# Predicted binding of a nanobody to a bacterial glycosyltransferase

## Starting design

The target was a bacterial glycosyltransferase, an enzyme of the class that transfers sugars onto acceptor molecules; the sequence modelled may be a single domain of it. The binder was a nanobody of 122 residues. Structures and outcomes alike were computed, so every change in binding below is a prediction and not a measurement. Residues are numbered sequentially along each chain, not by an antibody scheme.

Target sequence: KQLKEKSKNKKRVFSLGRLVYYKGFENLVNAANFLPEDTIILIGGCGELYDELADSILSNKLEGKVVLLGEIKYEQLSAYYQVCDVFCLPSIHESEAFGVVQIEAMSYGKPVVSTNIKNSGVPWVNENGISGVVVEPNEPHELAKAILTILNNPAGFSLGALERYRKLFTRDKMISSLIGLYQNIKIGNEKE

Starting nanobody sequence: QVQLVESGGGLVQAGGSLRLSCAASGSISSFIFLGWYRQAPGKQRELVAVIALLVSTFYADSVEGRSTISSDNAKNTVYLQLSSLKPEDTAVYYCNAVRVTDPSGYDEESYWGQGTQVTVSS

The two are predicted to dock like this:
Amino acid sequence: KQLKEKSKNKKRVFSLGRLVYYKGFENLVNAANFLPEDTIILIGGCGELYDELADSILSNKLEGKVVLLGEIKYEQLSAYYQVCDVFCLPSIHESEAFGVVQIEAMSYGKPVVSTNIKNSGVPWVNENGISGVVVEPNEPHELAKAILTILNNPAGFSLGALERYRKLFTRDKMISSLIGLYQNIKIGNEKE
Amino acid sequence: QVQLVESGGGLVQAGGSLRLSCAASGSISSFIFLGWYRQAPGKQRELVAVIALLVSTFYADSVEGRSTISSDNAKNTVYLQLSSLKPEDTAVYYCNAVRVTDPSGYDEESYWGQGTQVTVSS
Repeated sequence: KQLKEKSKNKKRVFSLGRLVYYKGFENLVNAANFLPEDTIILIGGCGELYDELADSILSNKLEGKVVLLGEIKYEQLSAYYQVCDVFCLPSIHESEAFGVVQIEAMSYGKPVVSTNIKNSGVPWVNENGISGVVVEPNEPHELAKAILTILNNPAGFSLGALERYRKLFTRDKMISSLIGLYQNIKIGNEKE
Repeated sequence: QVQLVESGGGLVQAGGSLRLSCAASGSISSFIFLGWYRQAPGKQRELVAVIALLVSTFYADSVEGRSTISSDNAKNTVYLQLSSLKPEDTAVYYCNAVRVTDPSGYDEESYWGQGTQVTVSS
């Protein structure tokens, strides 16, 4: 509720993850310098880089344009995905194996901006030009351009994101392939 | 702790076929991604094939039409069938398994095997 009021009538970019070096959030903070006044960036999560990112926001005079949300309770995550216009995963290293949060965003029909991390599944999950835009890592200006590209055709990229999700990651795909397993498969929740 | 052990590599002539196996010490149904990467001498490791949610498959362009990834849940094993092999396919092939470690899904845990050598002679 408070978040919706702070970002009312703005375009919302959502990003989520631990605030550690390989997640590349400093590039997303810097990307805000190239975005119009009507765009707000919301970064969920905690981690060792929290104070450094907060300092960067202040030194660049980005208060109100980039908001560090802190830890988001699991039951609140769907609301952030639902209200965003673009999801951004700015990771810079193969420690990001696939970027499962991209799949979550796509399940809500949300286009994704992510990075071309070599030796990673990240640029495979997000299909450039279809479900979103893929840019080279460590390029804040390119992140901003990708966000704007999506915001200039939000319906097209939203459809592309949902279509990619349905093609590769839904139970509907599984029904066509496997008898009897459809109802029992739990995505991302299985524990061993 | 899950261990992944690859097998089935070896020397093969161009145009031949190989089936690579990856045996897991635990249940493969706990992983959202299971796949194969390869690394040729002097090159970066690259994605070859992945099976998501034990159903959805993806193949790198370089092996599209010449490879099939599959799994046997009862044996906790992932397979990569390679055919029409080329000298460019020479590499160490690695099995990879990925799962999430929290309900939000933003932290991933990735497991790798030690690799199996595939050598394609002309």

In the starting model, the nanobody sat on a largely nonpolar surface of the target, with charged residues around it. Phe33 in CDR1 packed on target Phe98 and Ile103. In CDR2, Val50 also met Phe98, Phe58 lay on Trp124, and Val55 touched Lys173. CDR3 supplied the rest. Its Val98 packed on Ala97 and Phe98, Val100 on the target's own Val100, and Pro103 on Tyr74. Tyr106 covered Leu16, Gly17 and Arg18, while its backbone hydrogen-bonded to Lys23. The side chain of Glu108 hydrogen-bonded to the target backbone from Ala97 to Val100, although it lay near the like-charged Glu96.

## Trial 1: Phe58Met and Ser110Gln

Two substitutions were made in the starting design, Phe58Met in CDR2 and Ser110Gln in CDR3. The variant ranked higher and became the best design so far, so both were carried forward. Phe58 had packed on target Trp124 alone; Met58 kept that contact and added Leu168 and Phe169. Ser110 had made no lasting contact, whereas Gln110 hydrogen-bonded through its side chain to the backbone of Glu94 and packed on Ala97. The longer, polar glutamine side chain probably made that new bond possible, but the two substitutions were not tested apart.

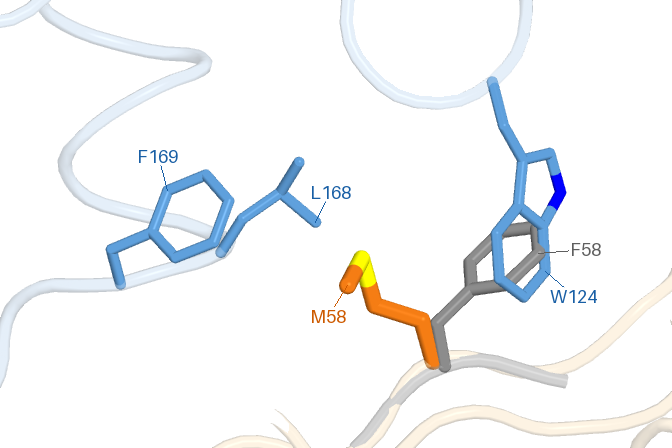
Close-up of Phe58Met, with the old side chain in gray, the new one in orange and target residues Trp124, Leu168 and Phe169 in blue. Only one of the repeated predictions is pictured each time, with dashes for its possible hydrogen bonds; the text counts only contacts that most of the models share.

## Trial 2: Pro103Ile and Gln110Gly

Pro103Ile and Gln110Gly, both in CDR3, were tried together. Predicted affinity fell sharply, and the best design so far was kept. Pro103 had packed on target Ile185 and Lys186, and Ile103 turned up on Tyr74 instead. At position 110, the hydrogen bond to the backbone of Glu94 and the packing on Ala97 both disappeared. Glycine has no side chain with which to replace them, which probably contributed to the fall, though the share due to Ile103 is unknown.

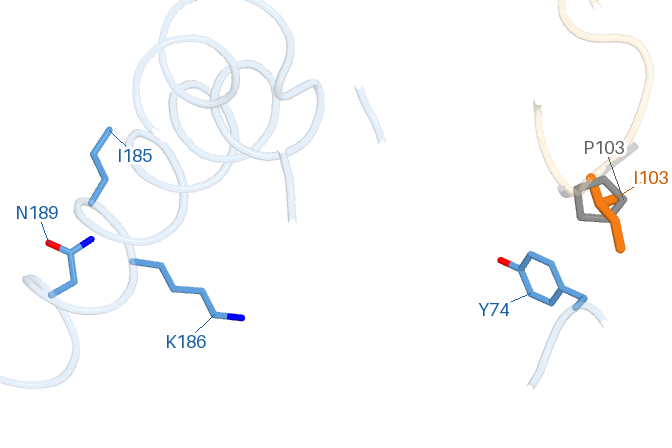
Close-up of Pro103Ile, with target residues Tyr74, Ile185, Lys186 and Asn189.

## Trial 3: Tyr59Arg, Asn96Asp and Glu108Gln

This trial combined Tyr59Arg in CDR2 with Asn96Asp and Glu108Gln in CDR3. The variant ranked far lower and was not carried forward. Tyr59 and Asn96 had only grazed Trp124 and Phe98, and their replacements held no lasting contact. The larger change was at position 108. Glu108 had hydrogen-bonded to the target backbone at Ala97, Phe98, Gly99 and Val100; Gln108 bonded to the side chain of Glu96 instead. Glutamine removed the like charge facing Glu96, yet the loss of the backbone bonds probably cost more. The whole binding pose also shifted, so the effect cannot be pinned on one residue.

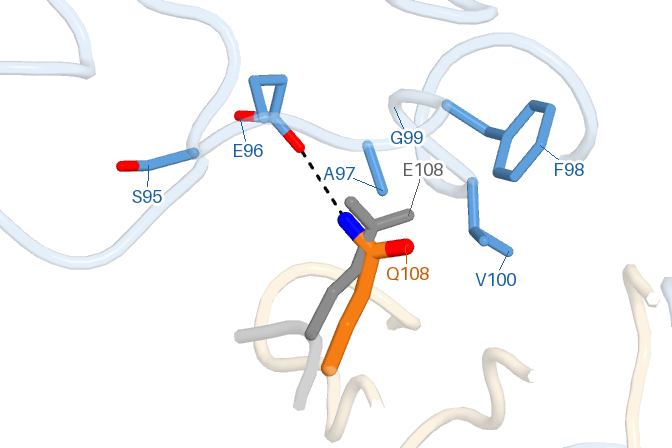
Close-up of Glu108Gln, with target residues Ser95, Glu96, Ala97, Phe98, Gly99 and Val100.

## Trial 4: Phe33Met, Leu53Asp and Ser104Arg

Phe33Met in CDR1, Leu53Asp in CDR2 and Ser104Arg in CDR3 were introduced together. Predicted affinity was essentially unchanged, and the best design so far stayed in place. Arg104 formed a salt bridge with target Glu71 and packed on Tyr74 and Leu77, where Ser104 had made only slight contact. Elsewhere, contacts were lost: Phe33 had touched Phe98, Ile103 and Phe169, but Met33 kept only Phe98, and Asp53 gave up Leu53's packing on Leu178. The new salt bridge may have been offset by these nonpolar losses.

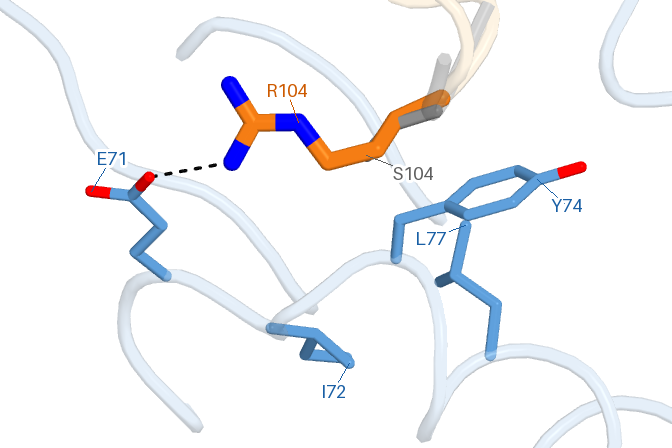
Close-up of Ser104Arg, with target residues Glu71, Ile72, Tyr74 and Leu77.

## Trial 5: Phe33Trp, Val50Leu and Met58Leu

Three nonpolar residues were exchanged for other nonpolar ones: Phe33Trp in CDR1, and Val50Leu and Met58Leu in CDR2. The variant ranked lower and was set aside. Trp33 stayed on target Phe98 and Ile103 but lost Phe169. Leu50 kept Trp124 and lost Phe98, while Leu58 kept Trp124 and Leu168 but also lost Phe169. Unchanged Ser56 no longer hydrogen-bonded to the backbone of Leu168. Keeping the chemistry nonpolar was evidently not enough; the altered side-chain shapes probably matched this surface less well.

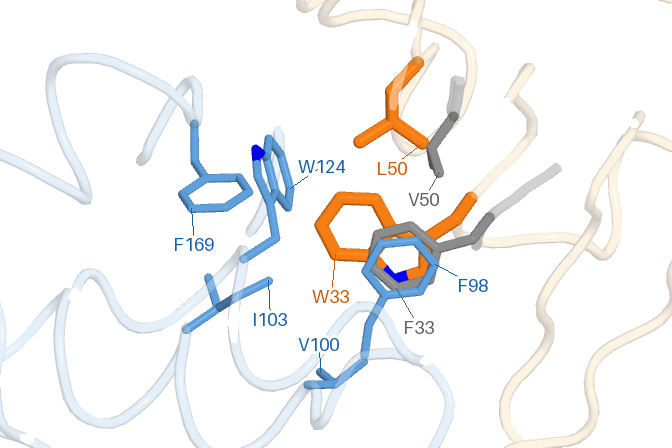
Close-up of Phe33Trp and Val50Leu, with target residues Phe98, Val100, Ile103, Trp124 and Phe169.

## Trial 6: Val50Ile and Val55Arg

Val50Ile and Val55Arg, both in CDR2, were tested as a pair. The variant ranked level with the best design so far, which was retained. Ile50 packed on target Phe98 and Trp124 just as Val50 had, in keeping with the small difference between the two side chains. Val55 had touched Met174; Arg55 lay along Lys173 instead, with two positive charges close together. That arrangement looks unfavorable, but no clear predicted penalty followed.

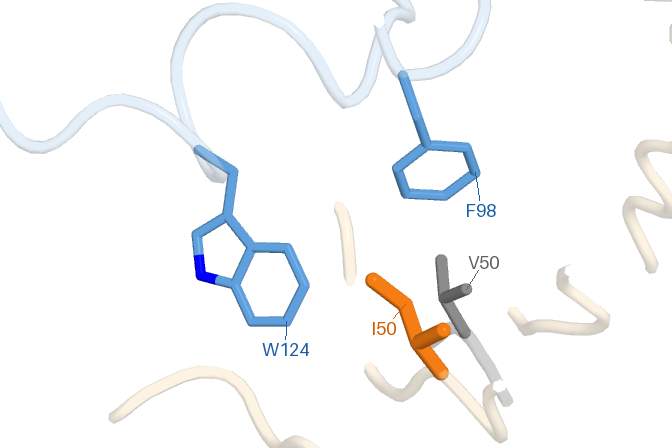
Close-up of Val50Ile, with target residues Phe98 and Trp124.

## Trial 7: Asn96Ile, Ser104Phe and Glu108Ile

Asn96Ile, Ser104Phe and Glu108Ile all fell in CDR3. Predicted affinity dropped by a large margin, and none of the three was kept. The variant gave no reliable placement at the interface, so its new contacts cannot be read. What it put at risk is clearer: Glu108 had held the backbone of target residues Ala97 to Val100. Isoleucine cannot form side-chain hydrogen bonds, which probably contributed, but Phe104 and Ile96 may also have done harm.

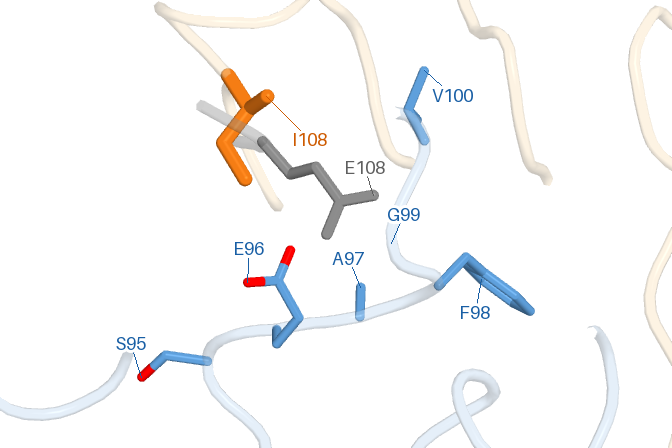
Close-up of Glu108Ile, laid onto the earlier design's pose, with target residues Ser95, Glu96, Ala97, Phe98, Gly99 and Val100.

## Trial 8: Leu53Ile and Val98Lys

Leu53Ile in CDR2 was paired with Val98Lys in CDR3. The variant ranked far lower, leaving the best design so far unchanged. Leu53 had packed on target Leu178, and Val98 on Ala97 and Phe98. Here too the modelled placement was too uncertain to show what the new side chains did. The likelier source of trouble was Lys98, which brought a positive charge to a nonpolar contact, but the pair was not separated.

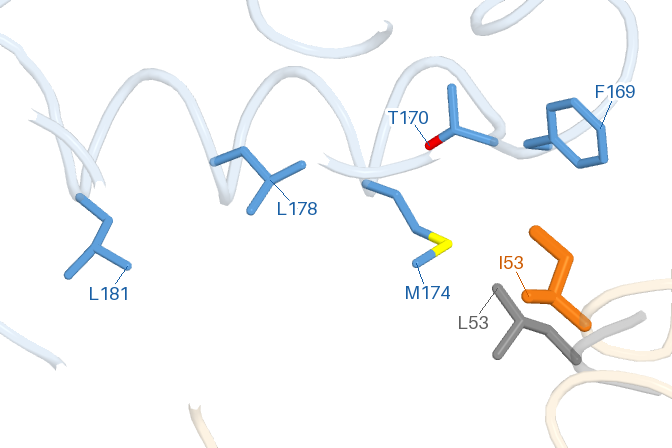
Close-up of Leu53Ile, with target residues Phe169, Thr170, Met174, Leu178 and Leu181.

## Trial 9: Met58Arg

Met58Arg in CDR2 was tested alone. Its predicted affinity fell, and Met58 was retained. Met58 had packed on target Trp124, Leu168 and Phe169, while Arg58 held only Trp124. The pose shifted as well: Phe33 and Ala52 moved onto Trp124, while Leu47, Leu53 and Pro103 each lost a contact. A charged side chain probably suited this nonpolar patch less well than methionine did.

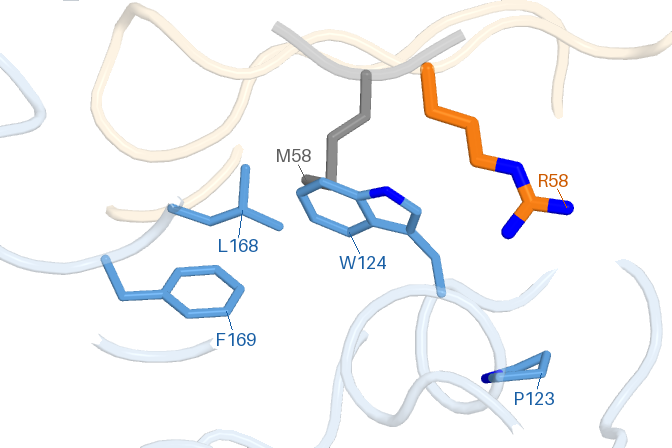
Close-up of Met58Arg, with target residues Pro123, Trp124, Leu168 and Phe169.

## Trial 10: Phe33Leu and Tyr106Trp

Phe33Leu in CDR1 and Tyr106Trp in CDR3 were made together. The variant ranked lower and was not adopted. Leu33 kept target Phe98 but lost Ile103 and Phe169. Tyr106 had covered Leu16, Gly17 and Arg18, with its backbone bonded to Lys23; Trp106 lay instead against Val100, Val101 and Glu104. The bulkier tryptophan probably did not fit where tyrosine had been, though Leu33 may account for part of the fall.

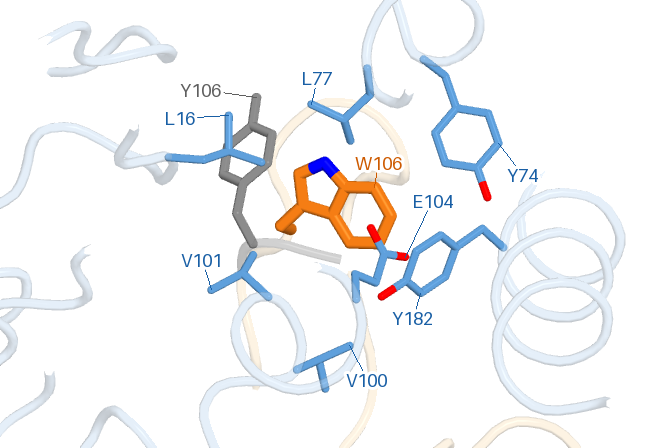
Close-up of Tyr106Trp, with target residues Leu16, Tyr74, Leu77, Val100, Val101, Glu104 and Tyr182.

## Trial 11: Ser104Pro

Ser104Pro in CDR3 was the only substitution. Predicted affinity rose, and Pro104 was carried forward in the new best design so far. The residue itself made little contact either way: Ser104 had grazed target Tyr74, Leu77 and Val101, and Pro104 grazed Glu71 and Ile72. Around it, Ser56 packed on Leu168, Ala60 on Trp124 and Tyr106 on Leu77, while Leu53, Met58 and Pro103 each lost a contact. This mixed exchange does not explain the gain.

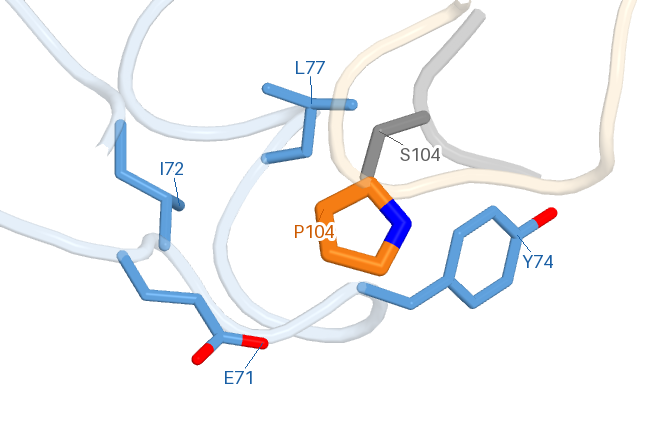
Close-up of Ser104Pro, with target residues Glu71, Ile72, Tyr74 and Leu77.

## Trial 12: Tyr59Ile and Glu108Tyr

Tyr59Ile in CDR2 was combined with Glu108Tyr in CDR3. The variant ranked far lower, and the best design so far stood. Tyr59 had only brushed target Trp124, and Ile59 made no lasting contact. Tyr108 hydrogen-bonded to the backbone of Ser95 and Ala97 and to the side chain of Glu96, but the bonds to the backbone of Phe98, Gly99 and Val100 were gone. Tyrosine is polar yet uncharged and much bulkier, and probably could not stand in for the compact acid. The pose shifted again, which blurs the cause.

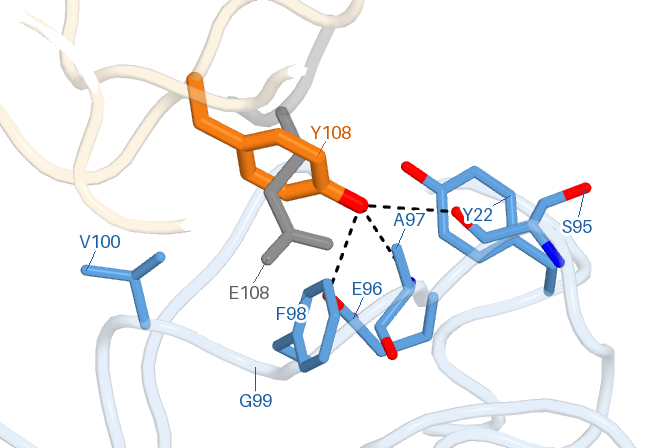
Close-up of Glu108Tyr, with target residues Tyr22, Ser95, Glu96, Ala97, Phe98, Gly99 and Val100.

## Trial 13: Ser56Ala, Asp102Pro and Pro104Thr

Ser56Ala in CDR2 joined Asp102Pro and Pro104Thr in CDR3. Predicted affinity fell steeply, and all three were dropped. Ser56 had hydrogen-bonded to the backbone of target Leu168 and packed on it; Ala56 kept only the packing, having no polar group in its side chain. Thr104 lost Pro104's slight contact with Glu71 and Ile72. Position 102 made no lasting contact before or after. The lost Ser56 bond probably mattered, but this trial could not separate it from the other changes.

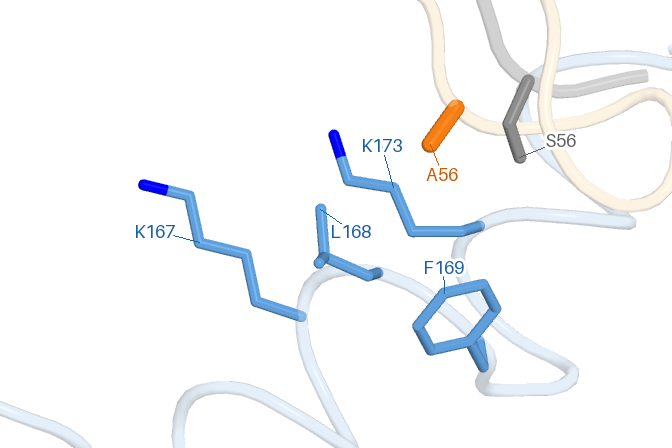
Close-up of Ser56Ala, with target residues Lys167, Leu168, Phe169 and Lys173.

## Trial 14: Phe31Tyr, Ile32Asn and Val100Pro

Phe31Tyr and Ile32Asn in CDR1 were combined with Val100Pro in CDR3. The variant ranked higher, and all three were carried forward in the new best design so far. The substituted residues gained little themselves: Tyr31 grazed target Arg171, Asn32 kept only a slight touch on the target's Val100, and Pro100 lost the binder's packing there. Nearby, the backbone of Ser29 hydrogen-bonded to Arg171, Leu53 packed on Arg171, and Pro104 settled on Tyr74. Pro103 and Tyr106 lost contacts in exchange. The indirect gains may have helped, but the contacts do not show which substitution was responsible.

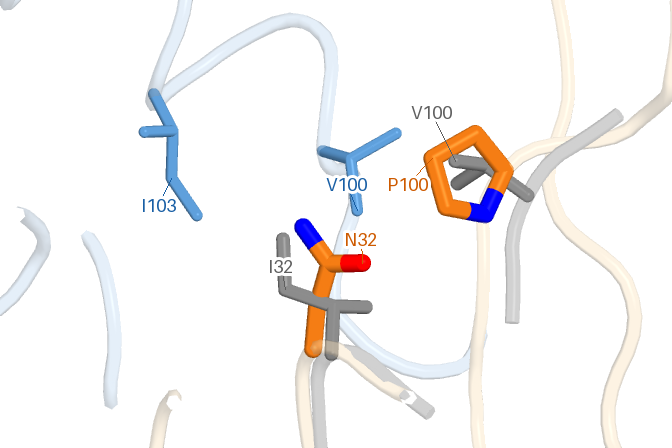
Close-up of Ile32Asn and Val100Pro, with target residues Val100 and Ile103.

## Trial 15: Ser56Ala and Pro104Thr

Ser56Ala and Pro104Thr were tried again, now without Asp102Pro and in the newer design. The variant ranked far lower, and the best design so far was kept. Ala56 packed on target Trp124 and Leu168 but again lacked the hydrogen bond to the backbone of Leu168. Thr104 stayed on Tyr74, as Pro104 had. Leu47 lost Phe98 and Trp124, and Ala60 lost Trp124. The missing hydrogen bond is again a probable contributor. Asp102Pro was evidently not needed for a large fall, but Ser56Ala and Pro104Thr remained unseparated.

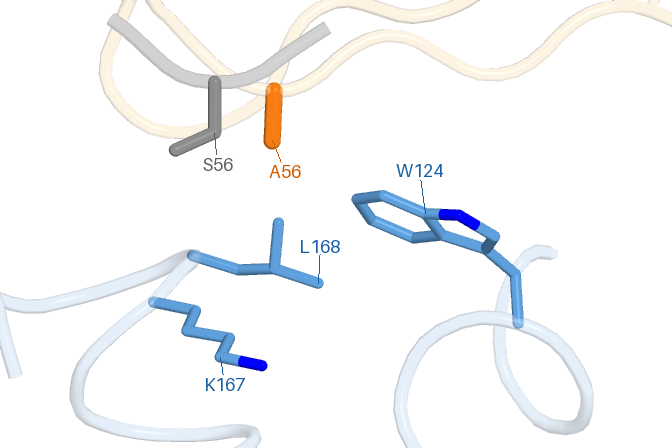
Close-up of Ser56Ala, with target residues Trp124, Lys167 and Leu168.

## Overall best design

The best design overall was the one from Trial 14, which ranked far higher than the starting design. It carried Phe31Tyr, Ile32Asn, Phe58Met, Val100Pro, Ser104Pro and Ser110Gln, and its interface was modelled with confidence.

Best nanobody sequence: QVQLVESGGGLVQAGGSLRLSCAASGSISSYNFLGWYRQAPGKQRELVAVIALLVSTMYADSVEGRSTISSDNAKNTVYLQLSSLKPEDTAVYYCNAVRPTDPPGYDEEQYWGQGTQVTVSS

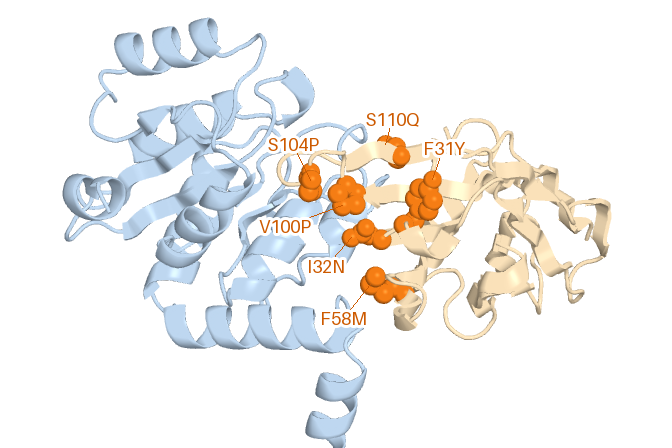
The whole final complex, with the target in pale blue, the binder in pale orange and the side chains that differ from the start as orange spheres.

## What this target wants from a binder

The predictions favored a nonpolar center held in place by a few precise hydrogen bonds. At the center, binder residues Phe33, Leu47, Val50, Met58 and Val98 met target Phe98, Trp124, Phe169 and their neighbors. Met58 had the clearest support, since arginine alone lowered the ranking. Phenylalanine and leucine there also ranked below methionine, though alongside other changes. Valine and isoleucine looked interchangeable at position 50. At position 33, tryptophan and leucine accompanied falls and methionine no clear change, so phenylalanine remained the safest choice. Lysine at position 98 is best avoided, with the caution that it was tested only in a pair.

The hydrogen-bonding positions called for specific side chains. Glu108 served the target backbone from Ala97 to Val100, and glutamine, isoleucine and tyrosine there all accompanied large falls, always with other substitutions. Gln110, bonded to the backbone of Glu94, and Ser56, bonded to that of Leu168, also appeared worth keeping. In the best model, Asp107 formed salt bridges with target Arg18 and Lys23, which suggests an acid suits that edge, although no substitution tested it.

Proline at position 104 was favored over serine when tested alone, for reasons the contacts do not reveal. Tyrosine appeared preferable to tryptophan at position 106, again from a combined trial. Overall, the predictions favor keeping the nonpolar center free of charge, preserving side chains that bond to the target backbone, and not assuming that a larger residue or an added salt bridge will improve binding.